User: An aspartate in a loop of the target meets the antibody's third heavy-chain binding loop, CDR-H3. The target is a nuclear transport factor 2 family protein from Cytophagales, possibly a single domain of it.

Target: MENKSKRDEIIEVVNKLFIYTDTRQWSRLQDEVFTPIVQFDRGQEGTVDLSGADIARLWNEGFRDLGAIHHQAGNYLVSFGHESIEADVFCYAVAYHFTKSDPVEKLREFVGQYNLHVVLTDQGWRIDSFKYTLTYRSPDATTL

Starting antibody Fv: VH: EVQLQESGPSLVKPSQTLSLTCSVTGDSVTRNLWSWIRKFPGNKLEYMGYIDDDGDTYYHPSLKSRISITRDTSKNQHYLQLSSVTTEDTATYYCANFGLTYWGEGTLVTVSA VL: DIVLTQSPATLSVTPGDSVSLSCRASQSVRFYLHWYQQKSHESPRLLIKYAAVLESGIPSRFSGSGSGTDFTLSINSVETEDFGMYFCQQRYRGSVTFGGGTKLEIK

The two are predicted to dock like this:
């Protein structure tokens, strides 16, 4: 059995966030990625505390019109907090969204960063705070 | 499913070391993190500390100089030692998982001369 | 330490009554507040986690609400099996503390 570091375990949970979102495994987000309640930072709409089940439902609805979704993440910074049972995680991500609208599939590219907080539970590490910050989107109707 | 059982002496003299065993069934002691809690007369509960899956420990600051939590993976057990006890350490001692969802039955330990 | 203050200390009710138990934290614990029941000669039993999430196997007459410093456990239509002690517990930033408890007893 390979012994993973706490950092490696935390990064794997963040990777599961993206992989389970891309593959629409909403129940696995709830069970393996999120705490039962998660602070979701919506930018200008402020923060809200939502259940993992509510987040899964909202994302299933929000991604309903998309075809393929792909996130590629990297540049992880993990900063441990109190007694090494919590940590802040920073990463970059590029997301590709395809629409499935009739009849042409369209690609959108989103470049941004995540600020996450994780806590240790009986089931391992879980995300209890989630913030995404968009850097830019392509194609963009406005000229950059 | 997961069951926890405390064992050890029910009477300890002042200045001695209190030693308790938690036996775990239905789960591996290396699969989870394990806690000790005590309940004083008068229903006051105090979280004492935990041991993680790497064997690293956390202890309540007020107990840090006197407490030791250890484990034996071959016996699927974890242990509490509390040194230099006084009558103020008289309590019911519980073992539990980290999330405090599974609790042992508890064992009353009386510290008296 | 974060102090959790439960009120009332004792609540006497008739089966069928609906009740609310209070837990106040000395500083914000956000949603990291949990509720336990302990009957005589039994170990504590988790009822509500993260302020409002019902633990699996717990009857739906139990519910929790609140965030930050003020939390409530509600029991809708108390049953005879519900009498006993109720504790709140927090785990915020590595600190773990319990409230002093509320005794729910038959009137």
């Amino acid at each position: 059995m390979e012994n993973k570091s706490k950092r490696d375990e935390i990064i794997e949970v963040v990777n599961k966030l993206f992989i389970y979102t891309d593959t629409r495994q909403w129940s696995r987000l709830q069970d393996e990625v999120f705490t039962p309640i998660v602070q979701f930072d919506r930018g200008q709409e402020g923060t809200v505390d939502l259940s993992g089940a509510d987040i899964a439902r909202l994302w299933n609805e929000g991604f309903r019109d998309l075809g393929a979704i792909h996130h590629q993440a990297g540049n992880y910074l993990v900063s441990f907090g109190h007694e090494s049972i919590e940590a802040d995680v920073f990463c970059y991500a590029v997301a590709y969204h395809f629409t499935k609208s009739d009849p042409v599939e369209k690609l959108r590219e989103f470049v941004g960063q995540y600020n996450l907080h994780v806590v240790l539970t009986d089931q391992g590490w879980r995300i209890d705070s989630f913030k995404y910050t968009l850097t830019y989107r392509s194609p963009d109707a406005t000229t950059l | 499913e997961v069951q926890l059982q405390e064992s050890g002496p029910s009477l300890v003299k002042p200045s001695q070391t209190l030693s308790l065993t938690c036996s775990v069934t239905g789960d591996s002691v290396t699969r989870n993190l394990w806690s000790w809690i005590r309940k004083f007369p008068g229903n006051k509960l105090e979280y004492m500390g935990y041991i993680d899956d790497d064997g690293d420990t956390y202890y309540h600051p007020s107990l840090k100089s006197r407490i030791s939590i250890t484990r034996d993976t071959s016996k699927n057990q974890h242990y509490l030692q509390l040194s230099s006890v006084t009558t103020e350490d008289t309590a019911t001692y519980y073992c539990a998982n980290f999330g405090l969802t599974y609790w042992g039955e508890g064992t009353l330990v009386t510290v008296s001369a | 330490d974060i102090v959790l203050t439960q009120s009332p200390a004792t609540l006497s009710v008739t089966p069928g009554d609906s009740v609310s138990l209070s837990c106040r934290a000395s500083q914000s614990v956000r949603f990291y507040l949990h509720w336990y029941q302990q009957k005589s000669h039994e170990s504590p039993r988790l009822l509500i986690k993260y302020a409002a999430v019902l633990e699996s196997g717990i009857p739906s007459r139990f519910s929790g609400s609140g965030s930050g410093t003020d939390f409530t456990l509600s029991i809708n239509s108390v049953e005879t099996e519900d009498f006993g002690m109720y504790f709140c517990q927090q785990r915020y930033r590595g600190s773990v503390t319990f409230g002093g408890g509320t005794k729910l007893e038959i009137k």

How does that aspartate fit into the site?

Model: All structures and outcomes here come from prediction, with no binding measured. Numbering runs sequentially along each chain, and antibody residues are always marked heavy or light. The aspartate, target D122, hydrogen-bonds to heavy N97 and the backbones of heavy F98 and G99. The light chain covers target P36 and I37. Each trial is compared with the reference, the best design so far.

User: Does heavy D54N/light F31D make the antibody stickier?

Model: No, it is predicted to be less sticky. Heavy D54 only grazes target N3 and K6, while light F31 rests against target I37 and D49. The variant has no reliable pose. Replacing the ring with a carboxylate beside D49 could cost packing and add repulsion, but neither substitution is tested alone.

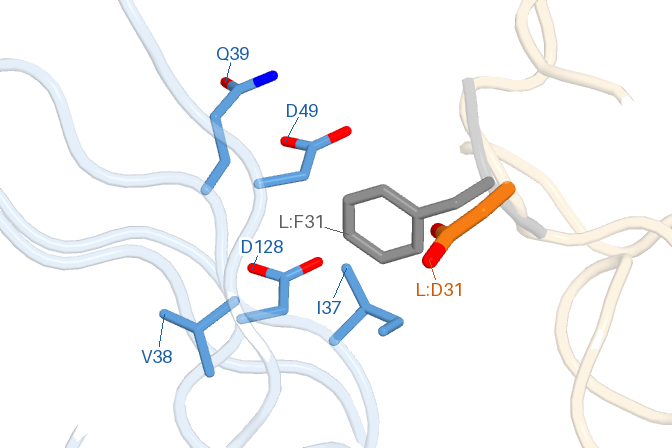
Light F31D near target I37, Q39 and D49, with the old side chain gray, the new one orange and target residues blue. In every panel, a dashed line is a polar contact in that particular model; the text goes by what most predictions agree on, which may be fewer bonds.

User: With light Y50K, does it hold on any differently?

Model: Yes, its predicted hold is far weaker. The tyrosine, in CDR-L2, lies against target P36 and I37, and with lysine the complex is uncertain. A flexible, charged chain is probably a poor replacement for a broad ring on this nonpolar patch.

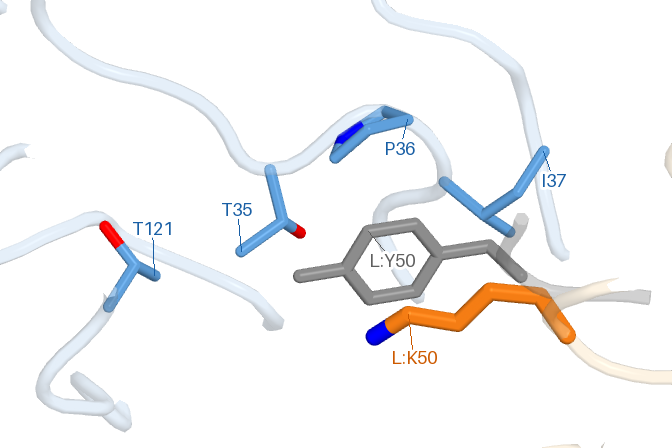
Light Y50K near target T35, P36 and I37.

User: Does heavy T101I/light Y50T gain or lose affinity?

Model: It loses a great deal of predicted affinity, and no dependable pose emerges. Heavy T101 only brushes target D122, and light Y50 again gives up the ring covering target P36 and I37. This trial alone cannot divide the blame.

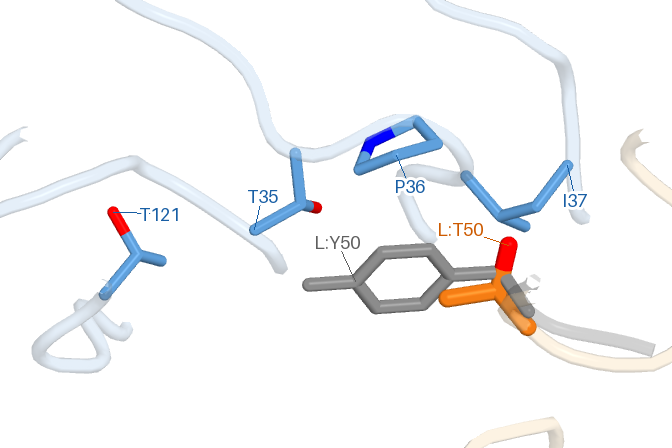
Light Y50T beside target T35, P36 and I37.

User: Is heavy F98Y favourable or unfavourable?

Model: Neither; it looks neutral in the prediction. The backbone hydrogen bond to target D122 survives, as it needs no particular side chain. Packing on target T121 goes, as do the contacts of light Y50 with target I37 and light V53 with target P36. The hydroxyl finds no partner, and the reference stays.

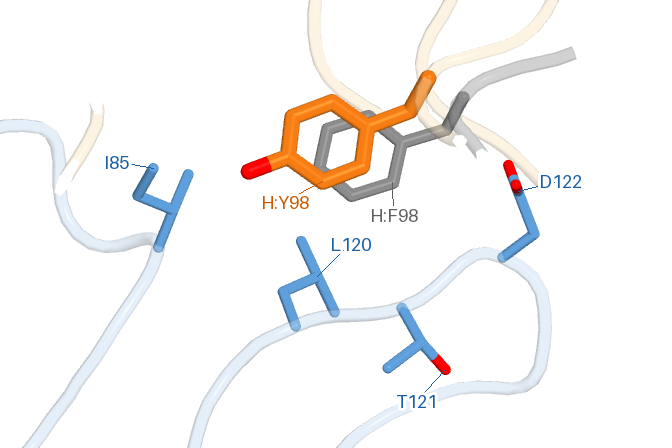
Heavy F98Y near target L120, T121 and D122.

User: Does light Y50T alone make it stickier?

Model: No, it is modelled as less sticky, with an unsettled pose. Threonine is uncharged but probably too short to cover target P36 and I37. The drop is smaller than with heavy T101I included, suggesting that the isoleucine carries its own cost.

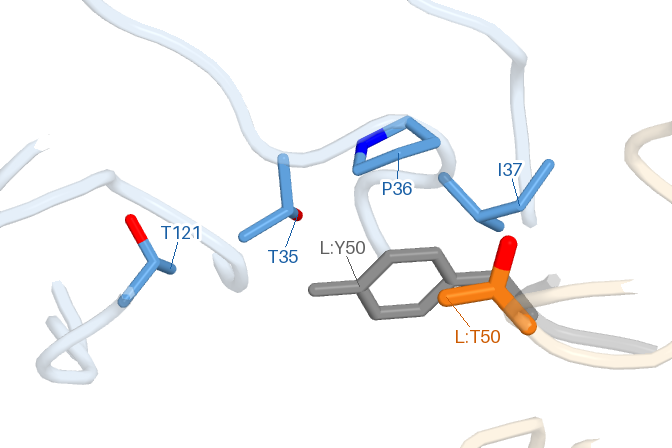
Light Y50T with target P36, I37 and T121.

User: Does heavy G99Q/light R93F change its hold?

Model: Yes, the computed hold is much weaker, and the antibody cannot be placed with confidence. Heavy G99 bonds to target D122 through its backbone, whereas light R93, in CDR-L3, just skims target H82 and E86. A side chain replacing glycine might disturb that bond, though losing a positive charge near E86 could also matter.

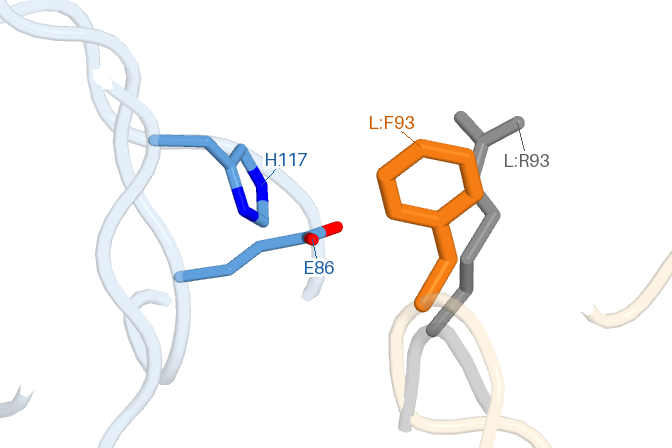
Light R93F near target E86 and H117.

User: Does heavy G99K gain or lose affinity?

Model: Predicted affinity falls sharply. Lysine might seem a natural partner for target D122, but the existing bond uses the backbone, and the variant yields no trustworthy pose. The loop probably needs glycine's small size or its unusual backbone angles.

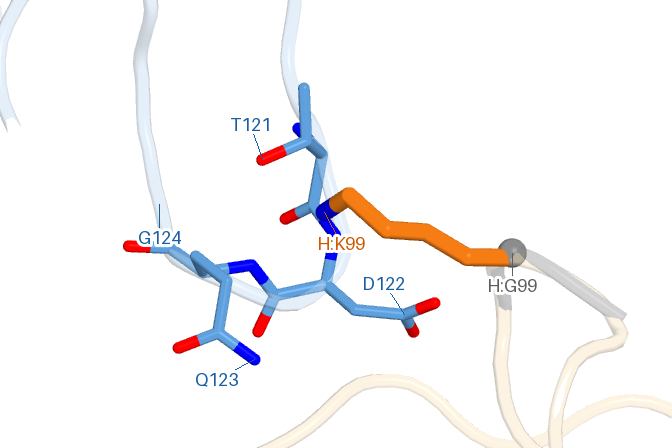
Heavy G99K, laid onto the reference pose, near target T121, D122 and Q123.

User: Is heavy G99R/light G94Q favourable?

Model: It is predicted to be strongly unfavourable, leaving the pose in doubt. Heavy G99 anchors target D122, and light G94 sits at the fringe near target H82 and I85. Arginine may fail as lysine does, though the glutamine's share is unknown.

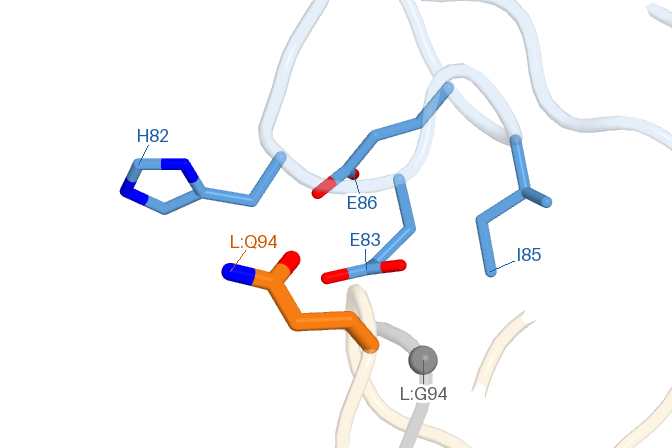
Light G94Q near target H82, E83 and I85.

User: Does heavy G99P/light R30T make it stickier?

Model: No, it is expected to be far less sticky, with no credible pose. Proline lacks the backbone NH that glycine can offer target D122, and threonine shortens light R30, which leans on target Q39. Either could contribute, but every variant replacing heavy G99 fares badly.

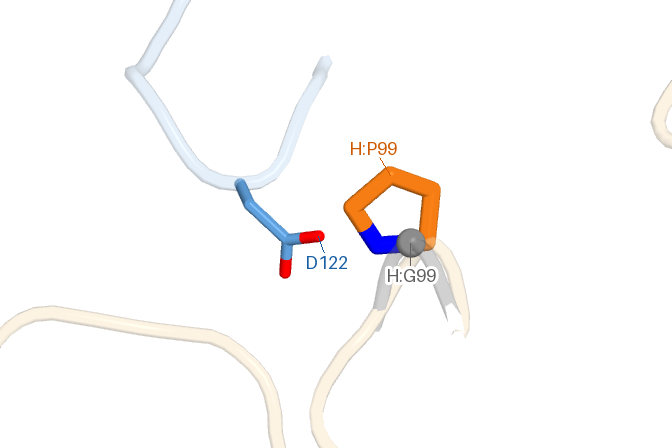
Heavy G99P, laid onto the reference pose, beside target D122.

User: With heavy N97R, does it hold on differently?

Model: Not really; the modelled hold is about the same. Asparagine hydrogen-bonds to and packs against target D122. Arginine keeps the packing, forms a salt bridge and bonds to that residue's backbone, while heavy T101 also gains a bond to it. However, heavy F98 loses its contacts with target T121 and D122, and light Y50 slips off target I37. Gains and losses seem to cancel, so the starting design remains the reference.

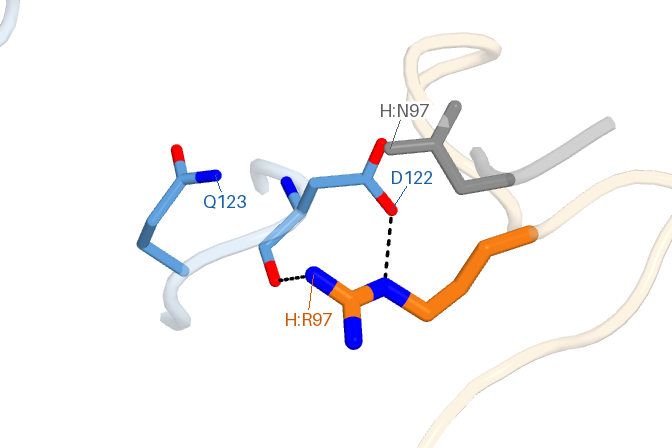
Heavy N97R beside target D122 and Q123.

User: Does heavy T101A gain or lose affinity?

Model: It gains predicted affinity and becomes the reference. Alanine, like threonine, is only in glancing contact with target D122. An unfavourable approach between heavy D53 and target E9, both negative, disappears, but so does the packing of heavy N97 on target D122 and heavy F98 on target T121. The contacts do not clearly explain the gain; a smaller side chain may let CDR-H3 settle better.

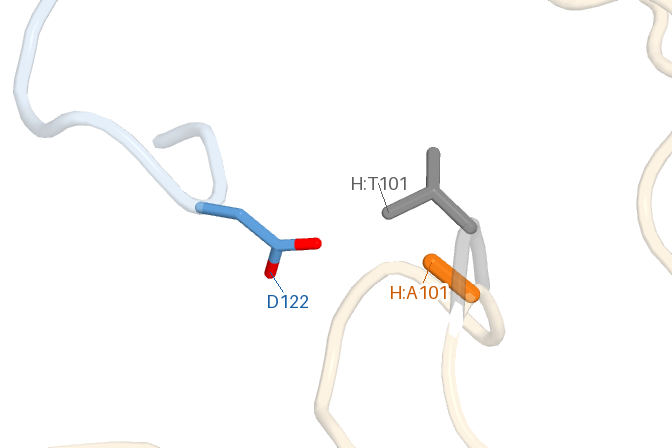
Heavy T101A near target D122.

User: Is heavy Y58M/light Y50R favourable?

Model: It is computed to be very unfavourable, with no convincing pose. Heavy Y58 rests on target E83, and light Y50 on target P36 in this reference. Both rings become flexible chains. The result fits the other light Y50 replacements, so it says little about methionine itself.

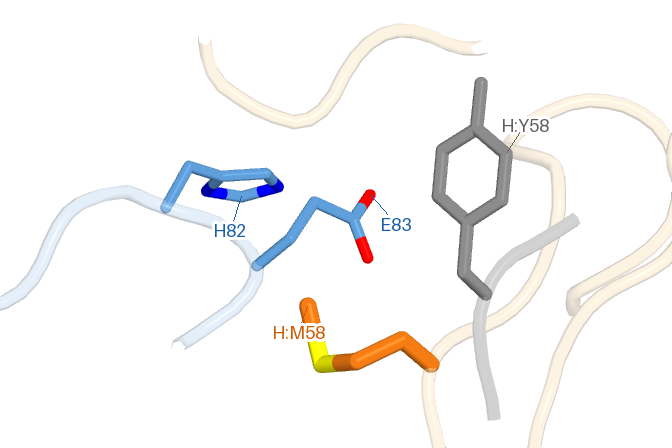
Heavy Y58M near target H82 and E83.

User: Does heavy L33I/D52T make it stickier?

Model: Yes, it is predicted to be stickier, and both substitutions join heavy T101A in the reference. Isoleucine keeps leucine's nonpolar contact with target L120. Threonine gives up the aspartate's salt bridge to target K6 and has no lasting contact. The gains appear in CDR-H1: heavy T30 packs against target D122, and heavy R31 forms a salt bridge with target E9 and a backbone-to-backbone bond with D122. That loop may sit better, but neither substitution can be credited alone.

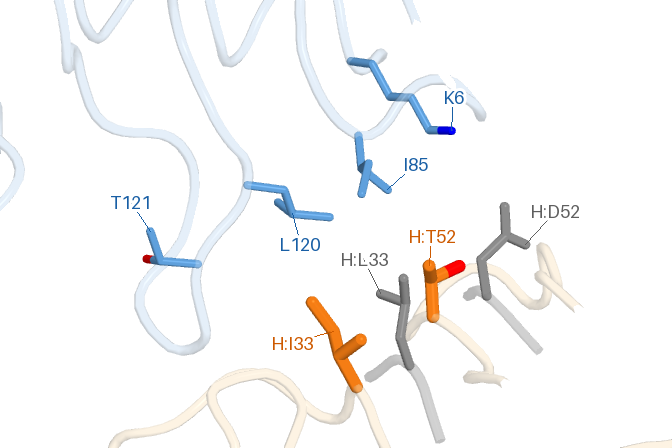
Heavy L33I/D52T near target K6, I85 and L120.

User: Does light A52K change its hold?

Model: Yes, it holds on better in the prediction and is carried forward. Alanine makes no steady contact, whereas lysine reaches target I37, presumably with the hydrocarbon part of its chain. No salt bridge appears, so added packing is the likelier explanation. Heavy R31 loses contact with target G124.

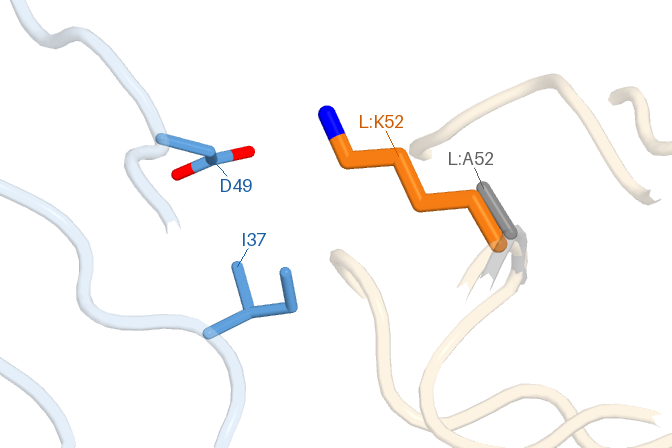
Light A52K near target I37 and D49.

User: Does heavy R31Y/F98Y gain or lose affinity?

Model: It loses predicted affinity, so the reference stays. Heavy Y31 keeps the backbone bond to target D122, but trades the salt bridge with target E9 for a hydrogen bond, and packs on target L120 and G124 instead of D122 and Q123. Heavy Y98 keeps its backbone bond but leaves target L120 and T121, and light F31 leaves target V38. New contacts from heavy S28 and T30 to target D122 and Q123 do not compensate. Since heavy F98Y is neutral in the starting design, losing arginine is the likelier cause, though the background differs.

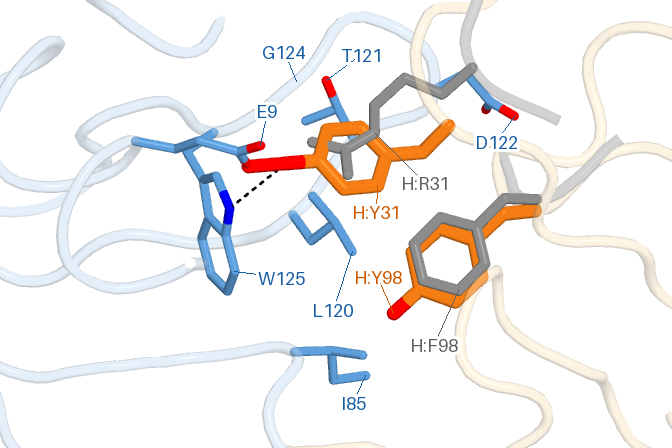
Heavy R31Y/F98Y near target E9, L120, T121 and D122.

User: Which design is best overall?

Model: The one with heavy L33I/D52T/T101A and light A52K. It is predicted to bind far better than the start, with a confidently modelled interface.

Final design: VH: EVQLQESGPSLVKPSQTLSLTCSVTGDSVTRNIWSWIRKFPGNKLEYMGYITDDGDTYYHPSLKSRISITRDTSKNQHYLQLSSVTTEDTATYYCANFGLAYWGEGTLVTVSA VL: DIVLTQSPATLSVTPGDSVSLSCRASQSVRFYLHWYQQKSHESPRLLIKYAKVLESGIPSRFSGSGSGTDFTLSINSVETEDFGMYFCQQRYRGSVTFGGGTKLEIK

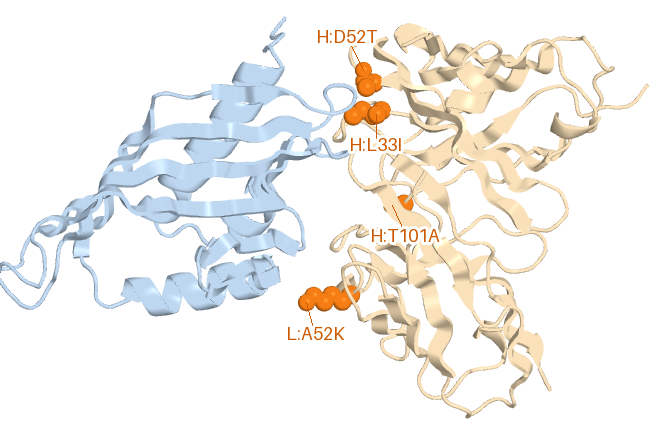
The final complex, with the target pale blue, the antibody pale orange and substituted side chains as orange spheres.

User: What does this target want from a binder?

Model: The predictions favour surrounding target D122 with hydrogen bonds, from heavy N97 and the backbones of heavy R31, F98 and G99. They favour glycine at heavy 99, a small residue at heavy 101, and arginine at heavy 31 to pair with target E9. Nonpolar heavy I33 and F98 cover target L120, heavy Y58 rests on target E83, and heavy D56 now pairs with target K6.

On the light chain, they favour an aromatic ring at position 50 over target P36 and I37, with light F31, K52 and V53 also against I37. Light R30 and Y32 supply polar partners for target D128.

The changes to avoid are a side chain at heavy 99 and a short or charged replacement for light Y50. Less certainly, the predictions disfavour aspartate at light 31, tyrosine at heavy 31 and more bulk at heavy 101. A new salt bridge need not help if neighbouring contacts are lost with it.